Scientist: How does an antibody grip a site where oily side chains lie among charged and polar ones? It has to cover the former without stranding the latter away from water. The target is a regulatory protein, or possibly one domain of it: MELKVKEVIKAKGFTMQQVADMLGITRDTLTRNINGNPTIETLEKIAKALGTSVSDLLDEEKPELEDKNTITCPVCHTKFKMER

The starting antibody Fv is: VH: EVQLVESGGGLVQPGGSLRLSCAASGFTFSDSVMHWVRQAPGKGLEWVAYIMVGYSVPYYADSVKGRFTISADTSKNTAYLQMNSLRAEDTAVYYCARQPLYSSYRHNAMDYWGQGTLVTVSS VL: DIQMTQSPSSLSASVGDRVTITCRASQSSDNGVAWYQQKPGKAPKLLIYSDSTLQSGVPSRFSGSRSGTDFTLTISSLQPEDFATYYCQQMDDDARVTFGQGTKVEIK

Predicted structure:
């Protein structure tokens, strides 16, 4: 599971500095969080500041073994394909 | 309808103070970025400050940092610009302008503007 | 700080002409550029945001584009109500806002 937090920040029209200030942390701390292994709580705070969901911050590689189908890269949201 | 009405401009001596107000209506004030932009007579637009209202996070141009303070009161739907240590070069029409805080597309644009209030700093 | 340099600073044109105004940013930024129109004695009005997206109610003769650090506003067929001063605007990575110095479009 990879994070795309910086890409989502830019896509939503924010700067890293703005998001850091909204969270009450330094830009360096935000950078460490998004490049490391942040807690779910940290991801929830970032998502709330951006007006989006935690799932939008994830670059999901589909881990399913059986479904026959396919994986959706989370650009903005989870997208599921189907087939049923 | 979105409306922005500036007030508080006037004539003041160098070193003096003024407080500008921007009364807002027609949108969710706490979901906005409120800007002050000024225009000296016969000159172009100069950004002064903005505040991310719901977060109370302000930003300032270098030319006003330490002298001006932007704030917002969500109970009154009003943004303020407290201007201290005024100088002749602060003479301008001061506009307030709105930017949405959240957008489905990247932009940092000011989609609604007030009609401005004149500040004159003169001996 | 990003500096936004507009050119030309003024131009004269006739109704029906195609008009092009350029802004150049002094450094790269991913933030979209906005374009504003201002008539004498009036507040600025947003025309274009995010480089090329038309604001609601703005005529389709206005368009915008980006090429690297160069940004262009085009009016495909100038109308009498388009004689005004135009400004570009961008935000830098330190969350500071900068306007270009303006381009005055006058009747020939």
């Amino acid at each position: 599971m990879e994070l795309k937090v910086k890409e989502v920040i830019k896509a939503k029209g924010f700067t890293m500095q703005q998001v850091a200030d909204m969270l009450g942390i330094t830009r360096d701390t935000l950078t460490r969080n998004i490049n490391g292994n942040p807690t779910i709580e940290t991801l929830e705070k970032i998502a709330k500041a951006l007006g989006t969901s935690v799932s939008d911050l994830l670059d999901e590689e589909k881990p399913e073994l059986e479904d026959k189908n396919t994986i959706t890269c989370p650009v903005c949201h989870t997208k599921f394909k189907m087939e049923r | 309808e979105v409306q922005l009405v500036e007030s508080g401009g006037g004539l003041v001596q160098p070193g003096g103070s003024l407080r500008l107000s921007c009364a807002a209506s027609g949108f969710t004030f706490s979901d906005s970025v409120m800007h002050w932009v000024r225009q000296a007579p016969g000159k172009g637009l100069e950004w002064v400050a903005y505040i991310m209202v719901g977060y109370s996070v302000p930003y300032y141009a270098d030319s006003v940092k330490g002298r001006f303070t932007i704030s917002a009161d969500t109970s009154k739907n009003t943004a303020y610009l407290q201007m201290n240590s005024l100088r002749a070069e602060d003479t301008a029409v001061y506009y307030c302008a709105r930017q949405p805080l959240y957008s489905s597309y990247r932009h940092n644009a000011m989609d609604y503007w007030g009609q401005g209030t004149l500040v004159t700093v003169s001996s | 700080d990003i500096q936004m340099t507009q050119s030309p600073s003024s131009l004269s044109a006739s109704v029906g002409d195609r008009v092009t105004i350029t802004c150049r940013a002094s450094q790269s930024s991913d933030n979209g550029v906005a374009w504003y129109q201002q008539k004498p004695g009036k507040a600025p009005k947003l025309l274009i945001y995010s480089d090329s997206t038309l604001q609601s109610g703005v005529p389709s003769r206005f368009s915008g584009s980006r090429s690297g650090t160069d940004f262009t506003l085009t009016i495909s067929s100038l109308q009498p109500e388009d004689f005004a001063t135009y400004y570009c605007q961008q935000m830098d990575d330190d969350a500071r806002v900068t306007f270009g110095q303006g381009t005055k479009v006058e009747i020939k």

Colleague: Every structure and effect here is computed, not measured, and rests on how a prediction model rates the interface. H: and L: mark the antibody's heavy and light chains, each numbered sequentially, and unprefixed residues are the target's.

At the start, CDR-H2 meets the helical residues Gln18, Asp21 and Met22, while CDR-H3 covers Phe14 and the stretches around Lys10 and Ala49. L:Asp30 and L:Asp94 form salt bridges with Lys10 and Arg27, respectively.

Scientist: What does H:R106K do in CDR-H3?

Colleague: Predicted binding is about the same, so the arginine stays. It hydrogen-bonds to the Lys10 backbone and rests against Lys10, Ala11 and Gly13, whereas lysine finds no lasting partner. Those contacts seem dispensable, though new packing between L:Asp30 and Lys10 may compensate.

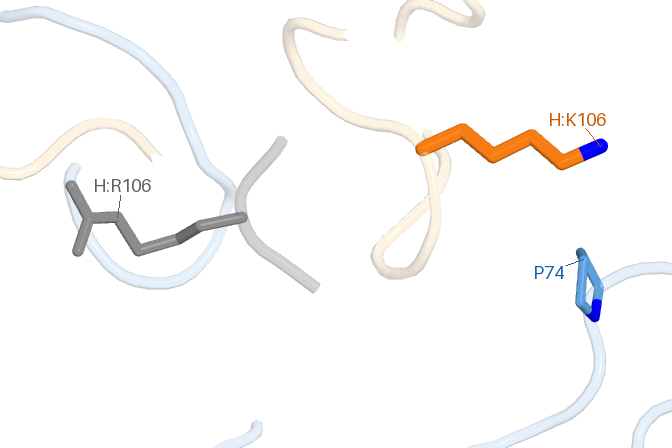
H:R106K near Pro74, with the old binder laid onto the new pose, the old side chain gray, the new one orange and the target blue. Throughout, dashed lines are the polar contacts of just the one model drawn; a bond that most other predictions lack is treated as absent in the text.

Scientist: And H:L101E, H:S103N and H:Y105N together, in the same loop?

Colleague: Computed binding goes down, and the mutant is dropped. H:Leu101 lies against Phe14, a contact glutamate loses. H:Asn103 gives up a faint touch on Lys12, and H:Asn105 grazes Ala11 as the tyrosine does. Nearby, H:Tyr102 stops packing against Ala49 and Gly51, although other contacts form. A charge probably suits the Phe14 ring poorly, but the three effects cannot be separated.

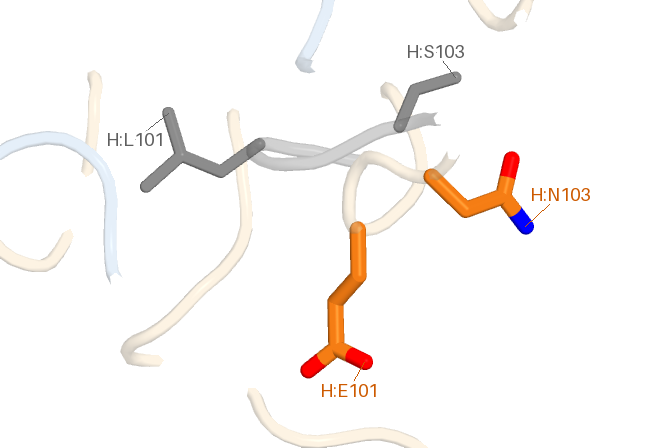
H:L101E and H:S103N, with the old binder laid onto the new pose and no target residue near enough to draw.

Scientist: What about H:Y50E in CDR-H2, with H:R106Y?

Colleague: That mutant ranks far worse. The original residues hydrogen-bond to Gln18 and the Lys10 backbone, but the mutant cannot be placed reliably, so its contacts are unknown. Since H:Arg106 can lose its contacts at little cost, I suspect the loss of H:Tyr50, though a ring at H:106 could also hurt.

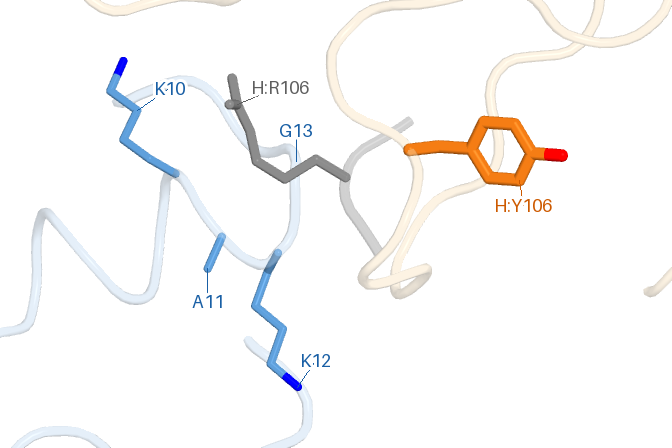
H:R106Y with Lys10, Ala11, Lys12 and Gly13.

Scientist: How does L:D93E fare in CDR-L3?

Colleague: Computed binding holds level, and the substitution is not kept. Both acids only skim Thr15, Gln17 and Arg27, so the extra methylene brings no salt bridge.

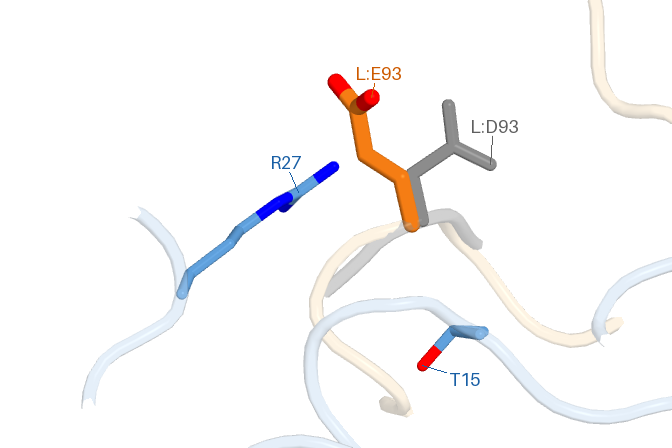
L:D93E with Thr15 and Arg27.

Scientist: Suppose H:Y55F, H:Y102E and L:M91N come together?

Colleague: Predicted binding is far weaker, with no trustworthy bound arrangement. In the working design, H:Tyr55 leans on Met22 and L:Met91 brushes Thr15 and Gln18. H:Tyr102 nestles against Phe14, Ala49, Leu50 and Gly51 and hydrogen-bonds to the Ala49 backbone. A carboxylate in that largely nonpolar niche is a plausible cause, though not an isolated one.

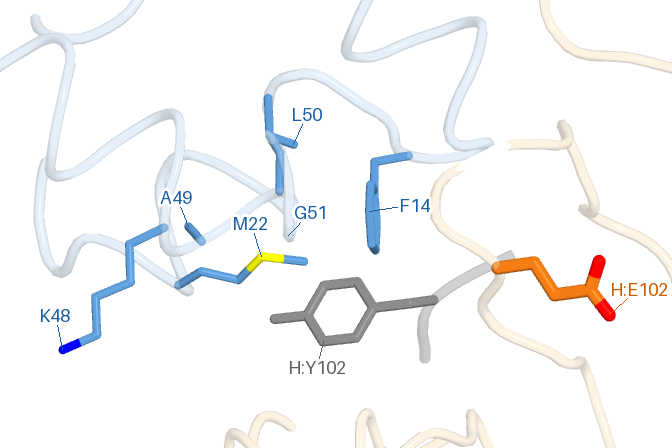
H:Y102E with Phe14, Met22 and Lys48 through Gly51.

Scientist: What comes of H:V57K in CDR-H2, plus L:D93N?

Colleague: The pair is predicted to weaken binding greatly. Lysine sits against Asp21 as valine does, without forming a salt bridge, and L:Asn93 keeps the aspartate's glancing contacts. The contacts do not explain this loss.

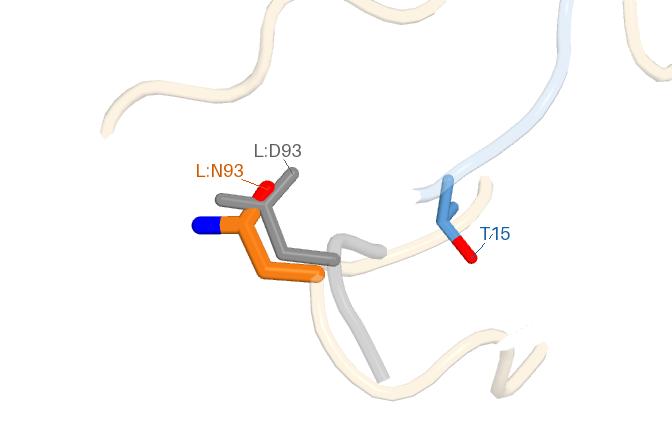
L:D93N beside Thr15.

Scientist: And H:Y50N with H:V57L?

Colleague: It ranks worse, so the starting antibody remains the working design. Leucine reaches Met22 as well as Asp21, but asparagine loses the tyrosine's hydrogen bond to Gln18, probably because it is too short. H:Tyr102 also lets go of Ala49 and gains a backbone hydrogen bond with Lys12. Either substitution could drive that shift.

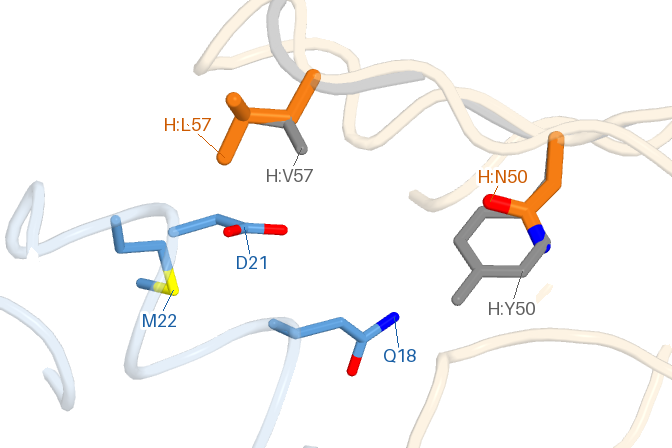
H:V57L and H:Y50N with Gln18, Asp21 and Met22, the old binder laid onto the new pose.

Scientist: What does L:M91L do in CDR-L3?

Colleague: Predicted binding is stronger, and this becomes the working design. Where methionine only brushes Thr15 and Gln18, leucine settles against Thr15. Its branched, less flexible side chain may fit the threonine better. H:Arg106 loses its contact with Gly13 along the way.

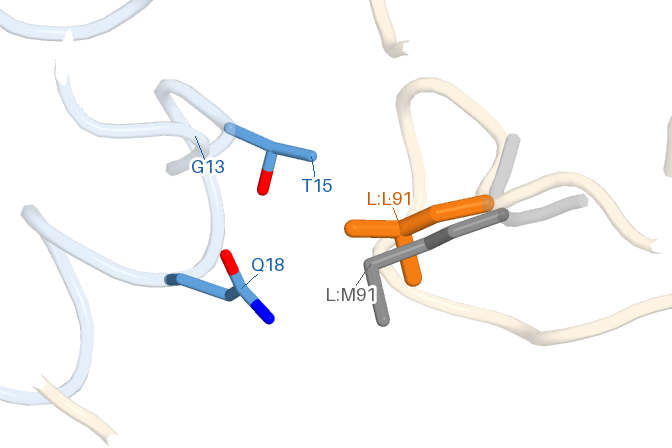
L:M91L with Gly13, Thr15 and Gln18.

Scientist: How about H:Y55V, H:Y59F and H:H107K?

Colleague: Computed binding goes down sharply, and the mutant's placement is too uncertain to read. Beforehand, H:Tyr55 covers Met22, H:Tyr59 packs against and hydrogen-bonds to Asp21, and H:His107 skims Lys12 and Gly13. Phenylalanine lacks the hydroxyl for that bond, valine has less reach, and lysine brings positive charge near Lys12. Any of these might contribute.

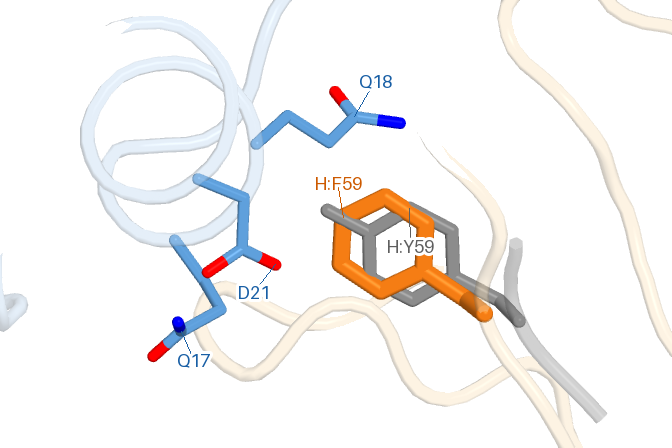
H:Y59F with Gln17, Gln18 and Asp21.

Scientist: And H:Y59F alongside H:Y102V and L:D92V?

Colleague: This set ranks far worse, again without a dependable pose. It removes the hydroxyl serving Asp21 and the ring spanning Phe14 and Ala49, while L:Asp92 has only a marginal contact with Thr15 to lose. The tyrosines look like the costlier losses, but that is an inference.

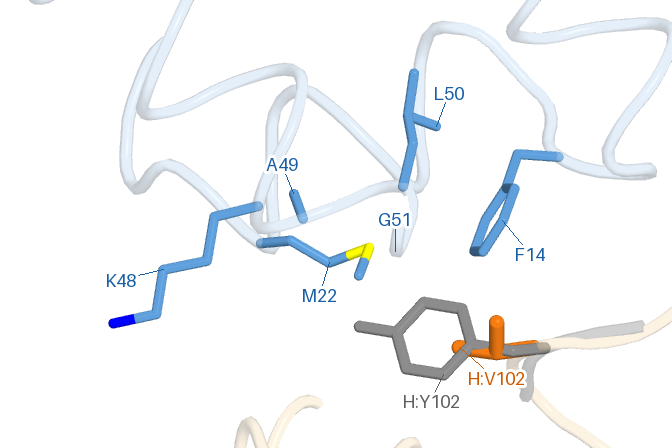
H:Y102V with Phe14, Met22 and Lys48 through Gly51, the mutant laid onto the earlier design's pose.

Scientist: What happens with L:N31F in CDR-L1?

Colleague: Predicted binding hardly moves, and the asparagine stays. It just reaches Phe14 and Thr15, whereas phenylalanine lies against both and Gly13 too. Extra contact does not guarantee a gain.

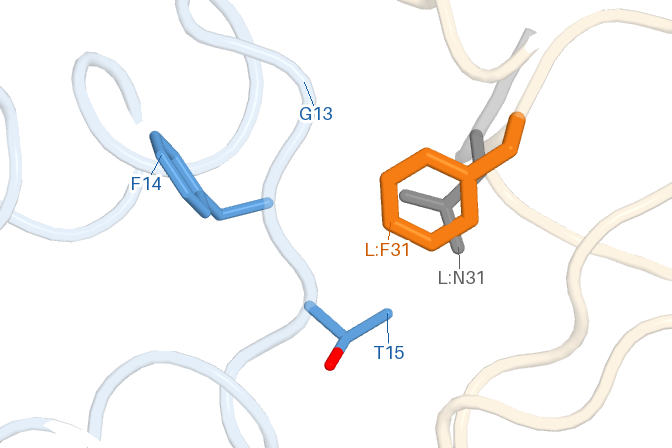
L:N31F with Gly13, Phe14 and Thr15.

Scientist: What about H:L101Y alone?

Colleague: It is predicted to diminish binding. Tyrosine keeps leucine's contact with Phe14, adds Met22 and hydrogen-bonds to the Ala49 backbone. However, H:Tyr102 loses Phe14, so the larger ring may be competing with its neighbour. Together with the glutamate mutant, this suggests a position suited to a medium-sized nonpolar side chain, and leucine is retained.

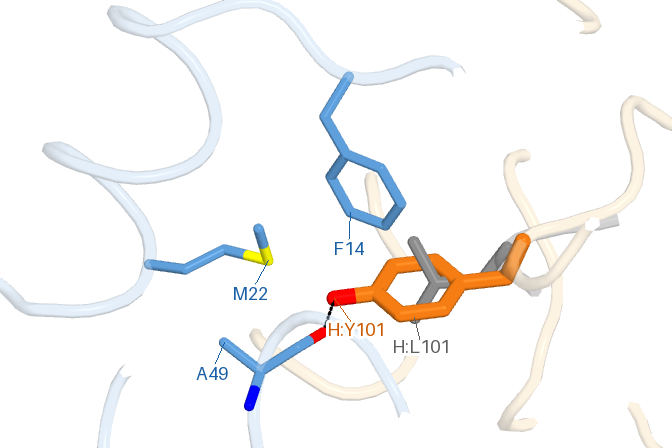
H:L101Y with Phe14, Met22 and Ala49.

Scientist: How do H:V33I, H:Y55F and L:V97I fare together?

Colleague: Computed binding goes up, and all three enter the working design. H:Phe55 keeps the tyrosine's contact with Met22 and adds Ala49, so a ring without a hydroxyl may suit that nonpolar pair. H:33 in CDR-H1 and L:97 in CDR-L3 have no persistent target contact before or after, but their isoleucines could support the loops, so credit stays with the group. This also suggests that H:Y55F is not the main trouble in the earlier mutant containing H:Y102E.

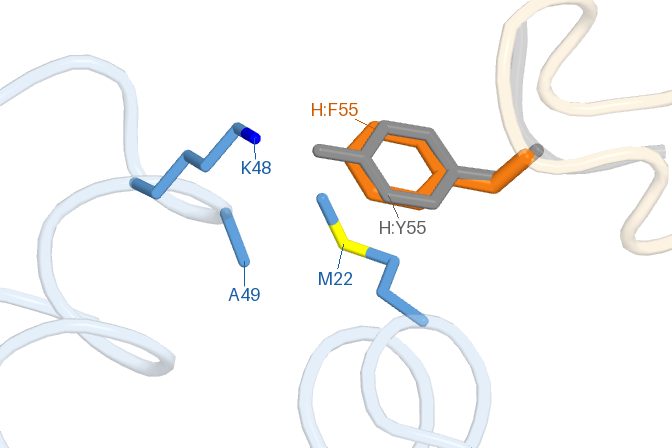
H:Y55F with Met22, Lys48 and Ala49.

Scientist: What does L:D30S do in CDR-L1?

Colleague: It ranks about the same and is not carried forward. Serine still touches Lys10 but loses the aspartate's salt bridge. Perhaps water satisfies those charges nearly as well as they satisfy each other.

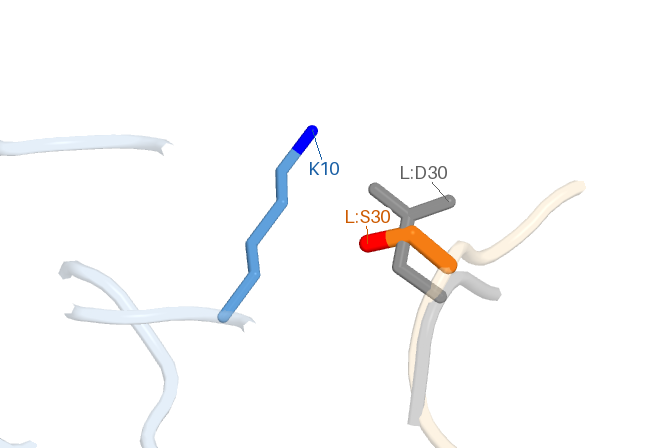
L:D30S beside Lys10.

Scientist: And H:M52I in CDR-H2, with H:H107S in CDR-H3?

Colleague: They are predicted to boost binding, and both are kept. Isoleucine meets Gln18 and Met22 just as methionine does. Histidine skims Lys12 and Gly13, and serine only Gly13. A stiffer side chain against the helix or less bulk in CDR-H3 might help, but the contacts do not settle it.

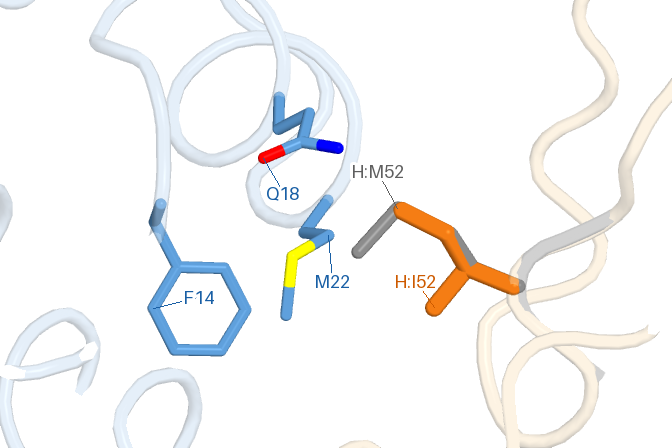
H:M52I with Phe14, Gln18 and Met22.

Scientist: Which design is best overall?

Colleague: The one carrying H:V33I, H:M52I, H:Y55F, H:H107S, L:M91L and L:V97I. It ranks far better than the start, and its interface is confidently predicted. Its sequence is: VH: EVQLVESGGGLVQPGGSLRLSCAASGFTFSDSIMHWVRQAPGKGLEWVAYIIVGFSVPYYADSVKGRFTISADTSKNTAYLQMNSLRAEDTAVYYCARQPLYSSYRSNAMDYWGQGTLVTVSS VL: DIQMTQSPSSLSASVGDRVTITCRASQSSDNGVAWYQQKPGKAPKLLIYSDSTLQSGVPSRFSGSRSGTDFTLTISSLQPEDFATYYCQQLDDDARITFGQGTKVEIK

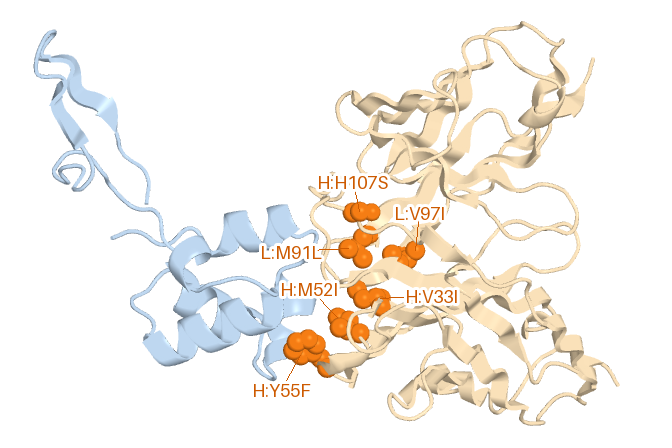
The whole final complex, with the target pale blue, the binder pale orange and side chains that differ from the start as orange spheres.

Scientist: So what does this target want from a binder?

Colleague: The predictions favor nonpolar cover over Phe14, Met22 and Ala49, supplied by H:Leu101, H:Tyr102, H:Phe55 and H:Ile52, with L:Leu91 against Thr15. Beside that patch, they favor keeping H:Tyr50 and H:Tyr59 to hydrogen-bond with Gln18 and Asp21, and a small nonpolar residue at H:57. The evidence for that position and all three tyrosines comes from combined substitutions. The salt bridge from L:Asp94 to Arg27 persists but is untested, while the bonds to Lys10 appear optional.

The predictions argue against acids at H:101 or H:102, a larger ring at H:101, and combinations that strip the hydrogen-bonding tyrosines or put lysine at H:57. They mostly favor modest changes in nonpolar shape that leave those tyrosines' contacts intact.